# Refining a nanobody against a HEAT repeat protein

The nanobody covered a surface of helices and adjoining loops on a HEAT repeat domain-containing protein from Candidatus Uhrbacteria, where aliphatic and aromatic side chains lay among charged ones.

Target sequence: MPRQQTGEEETYEAFRERVFGPAYMVWHEGGPDTERIRAITDPQERQQTEKMLMRGVTQERDADAIRAWEVFDPQKGVQVILSVFDQGERGGYMAALAQFLLDHNRQATDQEKAMYREMIIGSITGDRGIYALDTLIAARHLPIDTDVVDALLERVAHAPGYLTRYHAADSLLELGHIEPKGIAQHAEIFSLIVPRLDIHQKELKPNQSDWERHQKAADLLRALLPL

Starting nanobody: QVQLVESGGGLVQPGGSLRLSCAASGFTIRDAIMYWVRQAPGKGPEWLSHMRGNSGSAKYTDSVKGRFTISRDNAKNTLYLQMNSLKPDDTAVYYCVALLADPTGYDYWGQGTQVTVSS

In silico complex, binder last:
């Protein structure tokens, strides 16, 4: 186990484990261990943590660092995030930055707030690539309303990839506080979103029957929600 | 030409360990979100864990948290799942799945490898 007292510079990966908790652990909201962060009171340790959290946002593009800022010092987090925020960039990372600004930038105008929300919702249906999952997960933390619900339901009904349907459905359950947790625990709905697989190749493209199943899953999920 | 080939499955006693491997070709795993998914008899595929490309940040479902570890070797273009403290409920076919940055939005699946936890 790496030693933190040997004088060697801490890597970002070691910092994550020390401050956020083991990287392989999964939280329901998908974030760092807030109790660890709150426990950092030593001024020298806080200064080092701040530097590494700044690196996490500005260099590593680490969505968990964004959530860590919320607990560590949300007002300084706003300053750091504004320094790299690009309203023209699409994707889950910028959506996570927009979510933080929506929650914590007390100086945001109504126009800026509407833009942040639009970026988050637009990323649900438009995001591809390495940040697609962050967008779907971040959505579960928005205030529940028809825009976010409709965007997630569109992903359940129309996403060609199973994992997108899976995470969109999970986020809908979390938004609605629906028990039991996890789409896999909702057998009827889950059976409607599972893929057809070729045992030696990639997921089969959805056919008309598949799209009908996915739409039925979306309809059942909507019926569970308090809207 | 995307291919994912899992290996490392087998029969193991409760409390035992296995390490699964997934050799990827036709793309660079650092450019994808890499997943482990399992399918138990009579059930649909369940997400277990994924790893983000650039950061290597990992997430886990509750039932495997603390017992399973996703990792990768970018030089070998290979994803791993270290499974410890295995339980009979972990019996399933385990799939490596890739989500690529392309406009189709399709997932790419391996052939699967069987894990059986039985005394």
């Amino acid at each position: 186990m790496p030693r933190q007292q040997t004088g060697e510079e801490e890597t970002y990966e070691a910092f994550r484990e020390r401050v956020f908790g083991p990287a392989y652990m999964v939280w329901h909201e998908g974030g760092p261990d807030t109790e660890r962060i709150r426990a950092i009171t030593d001024p020298q340790e806080r200064q080092q943590t701040e530097k590494m959290l700044m690196r996490g946002v500005t260099q590593e593009r680490d969505a968990d660092a964004i959530r860590a800022w919320e607990v560590f010092d949300p007002q300084k987090g706003v300053q750091v995030i504004l320094s790299v925020f690009d309203q023209g960039e699409r994707g889950g990372y910028m959506a996570a930055l927009a979510q933080f600004l929506l929650d914590h930038n007390r100086q945001a105008t109504d126009q800026e707030k509407a833009m942040y929300r639009e970026m988050i919702i637009g990323s649900i249906t438009g995001d591809r690539g390495i940040y697609a999952l962050d967008t779907l997960i971040a959505a579960r933390h928005l205030p529940i309303d028809t825009d976010v619900v409709d965007a997630l339901l569109e992903r359940v009904a129309h996403a060609p990839g199973y994992l997108t349907r899976y995470h969109a459905a999970d986020s809908l359950l979390e938004l609605g506080h629906i028990e039991p947790k996890g789409i896999a625990q909702h057998a009827e709905i889950f059976s409607l979103i599972v893929p057809r697989l070729d045992i030696h190749q990639k997921e089969l493209k959805p056919n008309q029957s598949d799209w009908e199943r996915h739409q039925k899953a979306a309809d059942l999920l909507r019926a569970l929600l308090p809207l | 030409q995307v291919q994912l080939v899992e290996s490392g499955g087998g029969l193991v006693q409760p409390g035992g360990s296995l390490r699964l491997s997934c050799a990827a070709s036709g793309f660079t795993i650092r450019d994808a979100i890499m997943y482990w998914v399992r399918q138990a008899p009579g059930k649909g595929p369940e997400w277990l864990s994924h790893m983000r490309g650039n950061s290597g940040s990992a997430k886990y479902t509750d039932s495997v948290k603390g017992r399973f570890t996703i990792s990768r070797d970018n030089a070998k273009n290979t994803l791993y799942l270290q499974m410890n403290s295995l339980k009979p409920d972990d019996t399933a076919v385990y799939y490596c799945v890739a989500l690529l940055a392309d406009p189709t939005g399709y997932d790419y699946w391996g052939q699967g490898t069987q894990v059986t936890v039985s005394s």

All structures and outcomes were computational predictions, untested by experiment. Numbering ran sequentially along each chain, without an antibody scheme. Each variant was made from the template, the best design so far.

Initially, binder framework residues Pro45 and Trp109 lay against target Tyr162 and Pro195, while the binder's CDR loops reached target Ile130, Leu133 and Leu163.

## 1. A32E/N54Y/A101S

Predicted binding after A32E/N54Y/A101S was about the same. Binder Tyr54 in CDR2 reached target Met25, while positions 32 and 101 lost marginal contacts. The starting design remained the template.

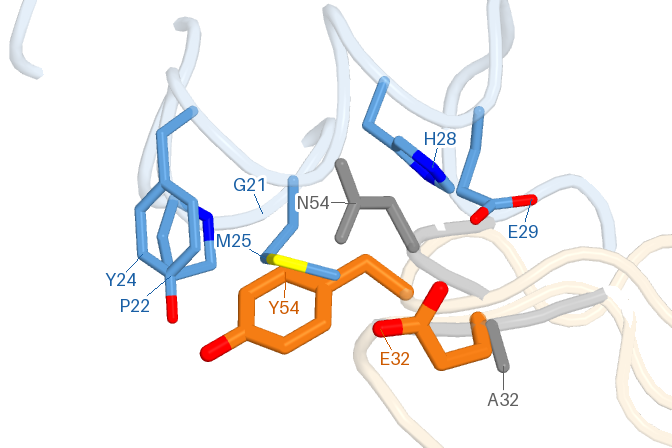
N54Y and A32E (old side chains gray, new orange) near target Tyr24, Met25 and His28 (blue), with the old binder laid onto the new pose. The close-ups each come from a single predicted structure, whose polar contacts are dashed; the discussion ignores those that don't recur across predictions.

## 2. R52E/Y106I

R52E/Y106I was predicted to benefit binding, and the variant became the template. Binder Glu52 replaced a salt bridge to target Asp134 with a like-charge pairing, and Ile106 in CDR3 kept only target Lys205 of the tyrosine's packing partners. Neither explained the gain. The pose shifted, however, and new packing of binder Ile33 and Val37 against target Leu133 and Leu163 may have compensated.

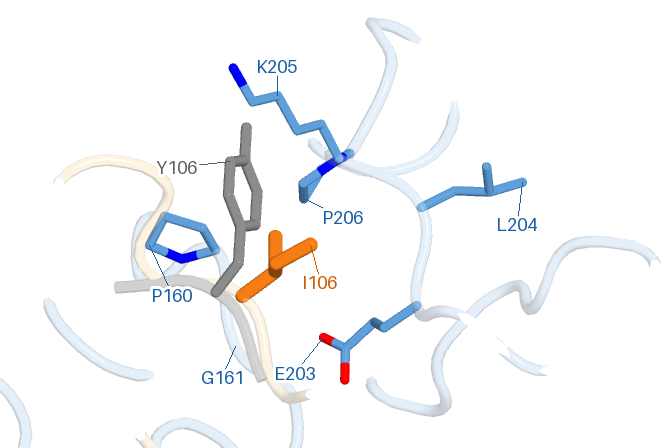
Y106I near target Pro160, Lys205 and Pro206.

## 3. I33L/T104W

Carrying I33L/T104W, the binder formed a weaker predicted interaction than the template, which was retained. Binder Leu33 in CDR1 still met target Ile130 and Leu133, while Trp104 only grazed target Pro160. Lost contacts elsewhere, including binder Val97 with target Leu163, may have outweighed new ones along CDR3.

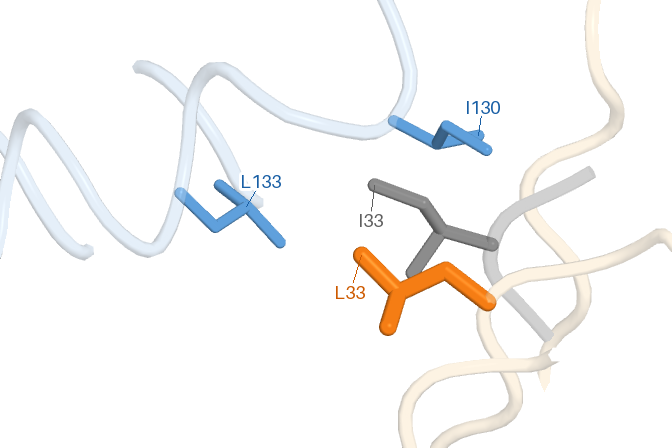
I33L beside target Ile130 and Leu133.

## 4. K59D/L100M

Incorporating K59D/L100M left computed affinity about level, and neither change was kept. Binder position 59 traded a glancing contact with target Gly30 for one with Trp27, and Met100 brushed target Gly129 and Ile130. Both sites seemed too peripheral in this pose to matter much.

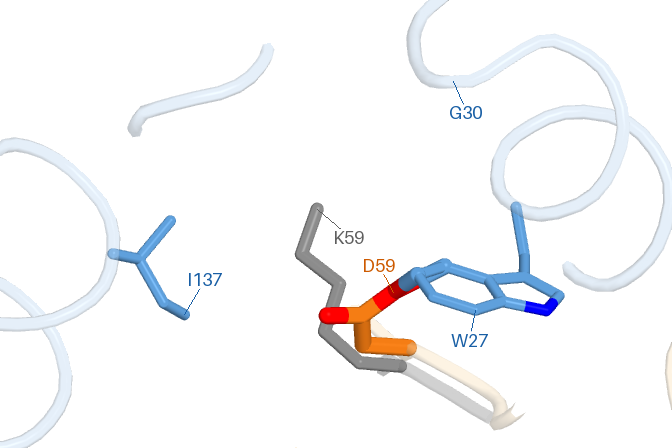
K59D near target Trp27, Gly30 and Ile137.

## 5. H50L/L99M

Modelled binding after H50L/L99M was stronger, and both changes entered the template. In CDR2, His50 had scarcely reached the target, whereas Leu50 packed against target Leu133. In CDR3, Met99 kept target Leu163 and added Gly129. Better coverage of this nonpolar patch was a plausible cause, though the changes were not tested separately.

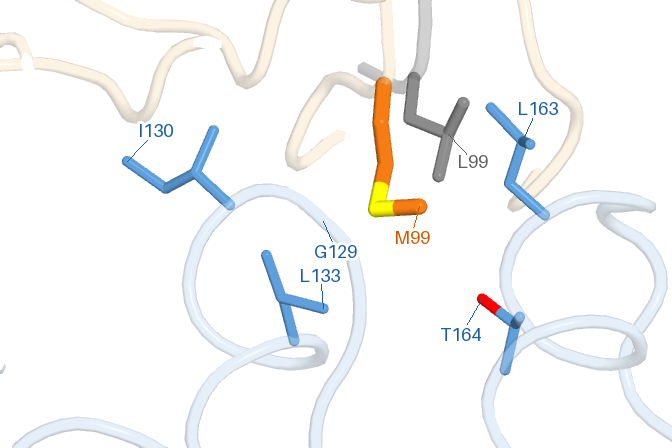
L99M near target Gly129, Ile130 and Leu163.

## 6. A58T/I106T

A58T/I106T was predicted to be roughly neutral, so the template stood. Binder Thr58 and Thr106 formed hydrogen bonds to the target backbone at Trp27 and Glu203, which the former nonpolar side chains could not make. Lost packing, such as binder Tyr60 against target Tyr24, may have offset them.

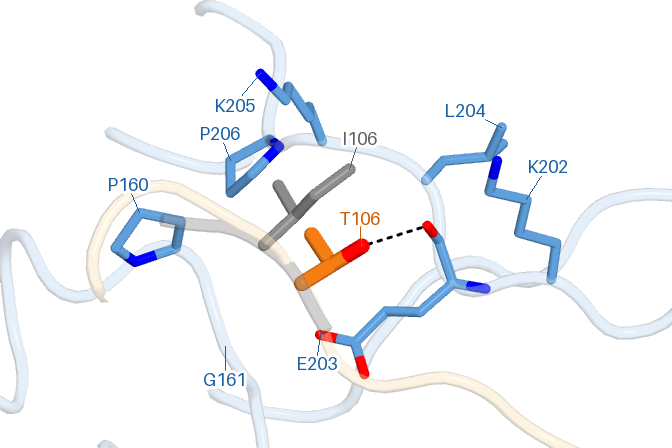
I106T near target Pro160, Glu203 and Lys205.

## 7. D31N/N54G/M99E

With D31N/N54G/M99E, the predicted interaction was far weaker than the template's, and the variant was dropped. Binder positions 31 and 54 had made only faint contacts. Met99, however, had rested against target Gly129 and Leu163, whereas Glu99 merely skimmed target Thr164. Replacing hydrophobic packing with a charge was the likeliest cost.

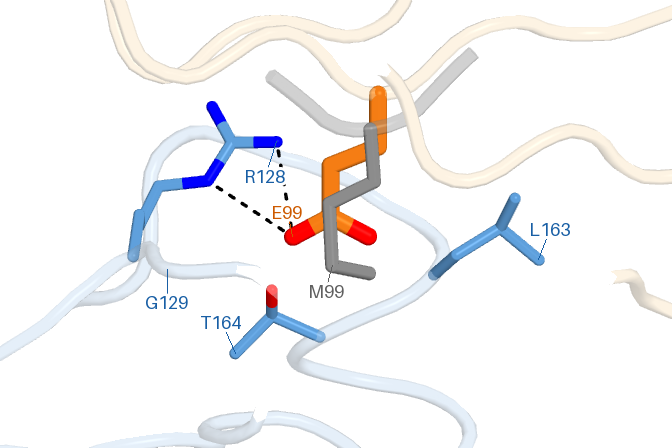
M99E near target Gly129, Leu163 and Thr164.

## 8. Y35E/P103H/D107P

Incorporating Y35E/P103H/D107P reduced predicted affinity, leaving the template in place. Binder Glu35 in CDR1 kept target Leu163 but lost the tyrosine's packing and hydrogen bond with target His167. Binder Pro107, which lacks a backbone NH, made none of the aspartate's hydrogen bonds to target Tyr162, Leu163 and Glu203. Either loss could have mattered, while position 103 stayed marginal.

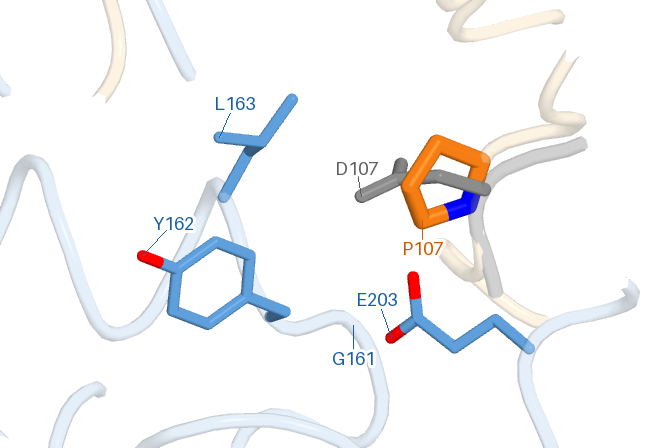
D107P near target Tyr162, Leu163 and Glu203.

## 9. N54F/T104N

Computed binding after N54F/T104N was weaker, and neither change was kept. Binder Phe54 found no stable partner, and Asn104 lost the threonine's packing against target Lys205. That loss may have loosened CDR3, despite new CDR2 contacts with target Trp27.

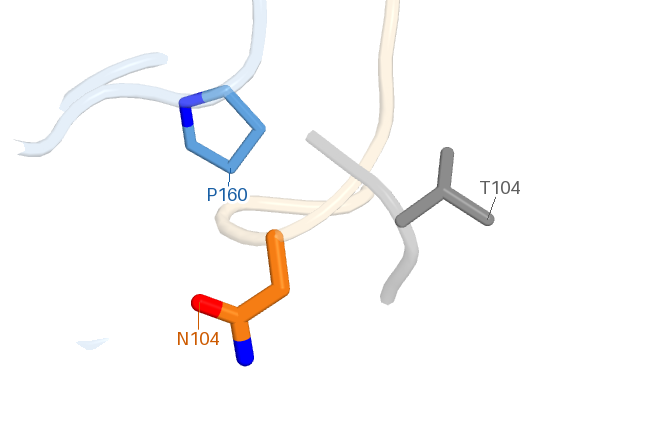
T104N near target Pro160, with the old binder laid onto the new pose.

## 10. Y35A/L50M/G105T

Y35A/L50M/G105T was predicted to be severely detrimental to binding and was discarded. In the template, binder Tyr35 engaged target Leu163 and His167, Leu50 met target Leu133, and Gly105 shared a backbone hydrogen bond with target Gly161. The variant could not be placed reliably on the target, so the fate of those contacts was unknown.

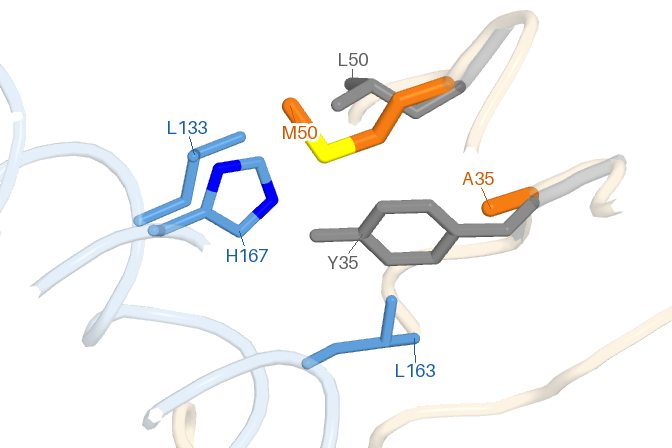
L50M and Y35A near target Leu133, Leu163 and His167, with the variant laid onto the template's pose.

## 11. D31E/S55P/A58S

Carrying D31E/S55P/A58S, the binder roughly matched the template's predicted interaction and did not replace it. The pose shifted, binder Pro55 lost the serine's contact with target Asp62, and nearby Ser57 lost its hydrogen bond to target Asp64. Positions 31 and 58 remained peripheral. This edge appeared tolerant.

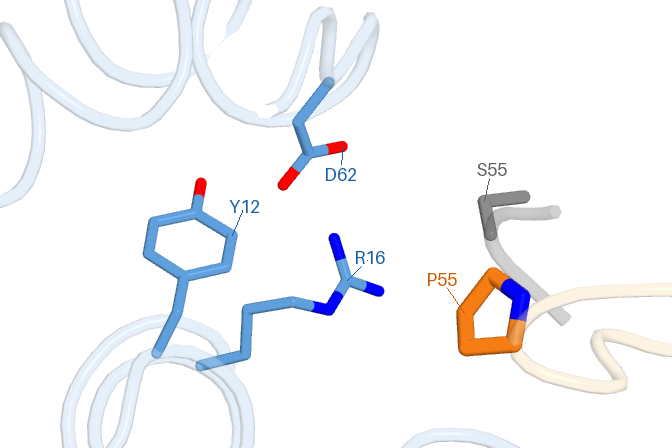
S55P near target Tyr12, Arg16 and Asp62.

## 12. D31A/N54P/S57I

Incorporating D31A/N54P/S57I hardly altered expected affinity, and the template was retained. Binder Ile57 could not make the serine's hydrogen bond to target Asp64, again suggesting that this bond was dispensable. Positions 31 and 54 had little contact before or after.

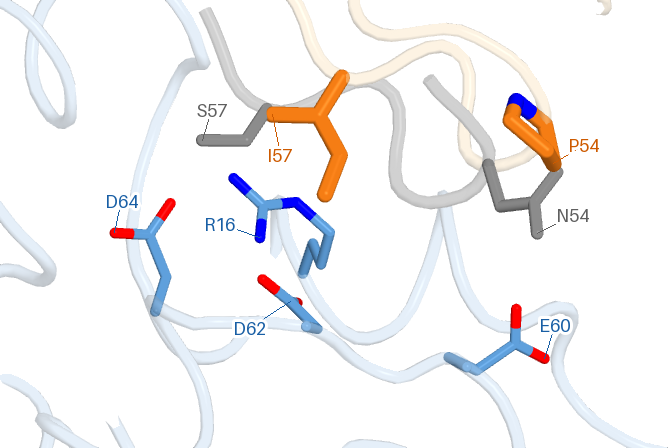
S57I and N54P near target Glu60, Asp62 and Asp64.

## 13. Y35F/K59G

Predicted binding after Y35F/K59G was far weaker, and the variant was set aside. Binder Phe35 lacked the hydroxyl for bonding to target His167, while Gly59 removed a side chain that had lain against target Ile137 and probably made CDR2 more flexible. No dependable pose emerged to distinguish these explanations.

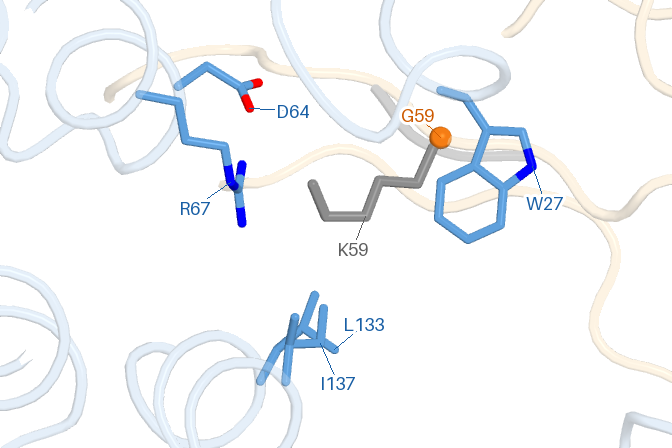
K59G near target Trp27, Arg67 and Ile137, with the variant laid onto the template's pose.

## 14. A32S/I106L

A32S/I106L was predicted to be about neutral and was not carried forward. Binder Ser32 made no lasting contact. Leu106 added target Pro160 and Leu204 to the isoleucine's partners, but binder Gly105 lost its backbone bond to target Gly161, perhaps cancelling the benefit.

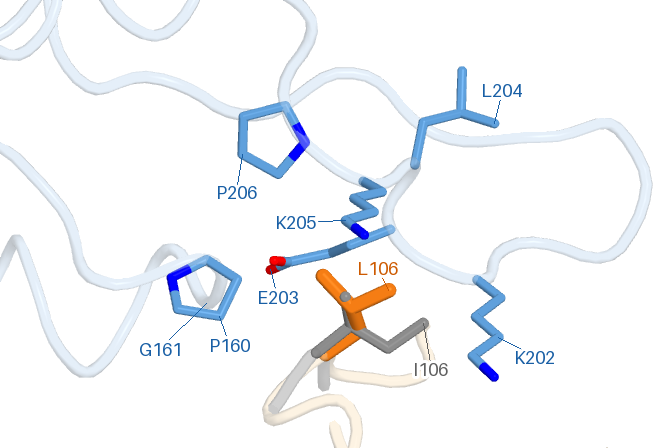
I106L near target Pro160, Leu204 and Lys205.

## 15. A58T/A101K/D107A

With A58T/A101K/D107A, the binder formed a stronger predicted interaction and became the template. Binder Ala107 gave up the aspartate's bonds to target Tyr162 and Leu163, but packed against target Glu203 and paired with its backbone, free of the former charge repulsion. Binder Thr58 bonded to the backbone of target Ala23, while Lys101 made only light contact. Relief of repulsion plausibly helped, although no change was isolated.

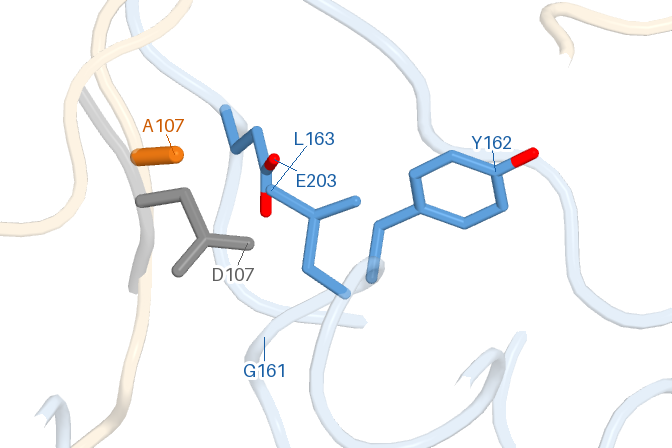
D107A near target Tyr162, Leu163 and Glu203.

## The resulting design

Variant 15 was the best overall, with predicted binding far better than at the start. It carried H50L/R52E/A58T/L99M/A101K/Y106I/D107A.

Final sequence: QVQLVESGGGLVQPGGSLRLSCAASGFTIRDAIMYWVRQAPGKGPEWLSLMEGNSGSTKYTDSVKGRFTISRDNAKNTLYLQMNSLKPDDTAVYYCVAMLKDPTGIAYWGQGTQVTVSS

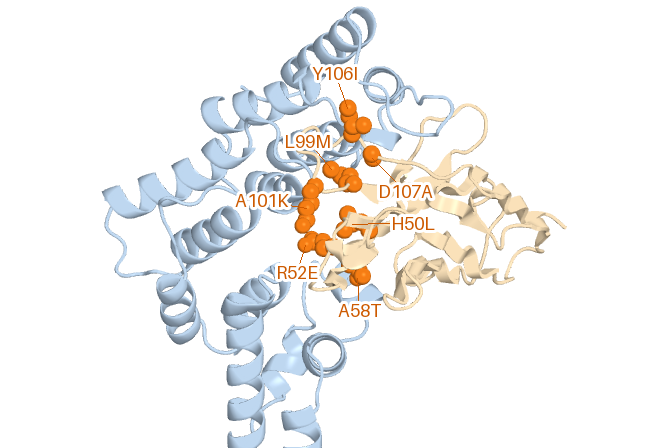
The final complex, with the target pale blue, the binder pale orange and side chains differing from the start as orange spheres.

The predictions favored a hydrophobic center, with binder Ile33, Leu50 and Met99 covering target Ile130, Leu133 and Leu163, and binder Tyr35 offering both ring and hydroxyl to target His167. Binder framework residues Pro45, Trp47 and Trp109, never varied, covered target Tyr162 and Tyr166. CDR3 bonded through its backbone to target Arg128, Gly129, Gly161 and Glu203, with threonine at 104 and a small, uncharged alanine at 107. Binder position 106 accepted isoleucine, leucine or threonine, and peripheral positions 31, 32, 55 and 57 tolerated change.

Because changes always came in groups, the cautions remained inferences. The predictions argued against replacing binder Tyr35 or Thr104, and against an acid at 99, glycine at 59 or proline at 107.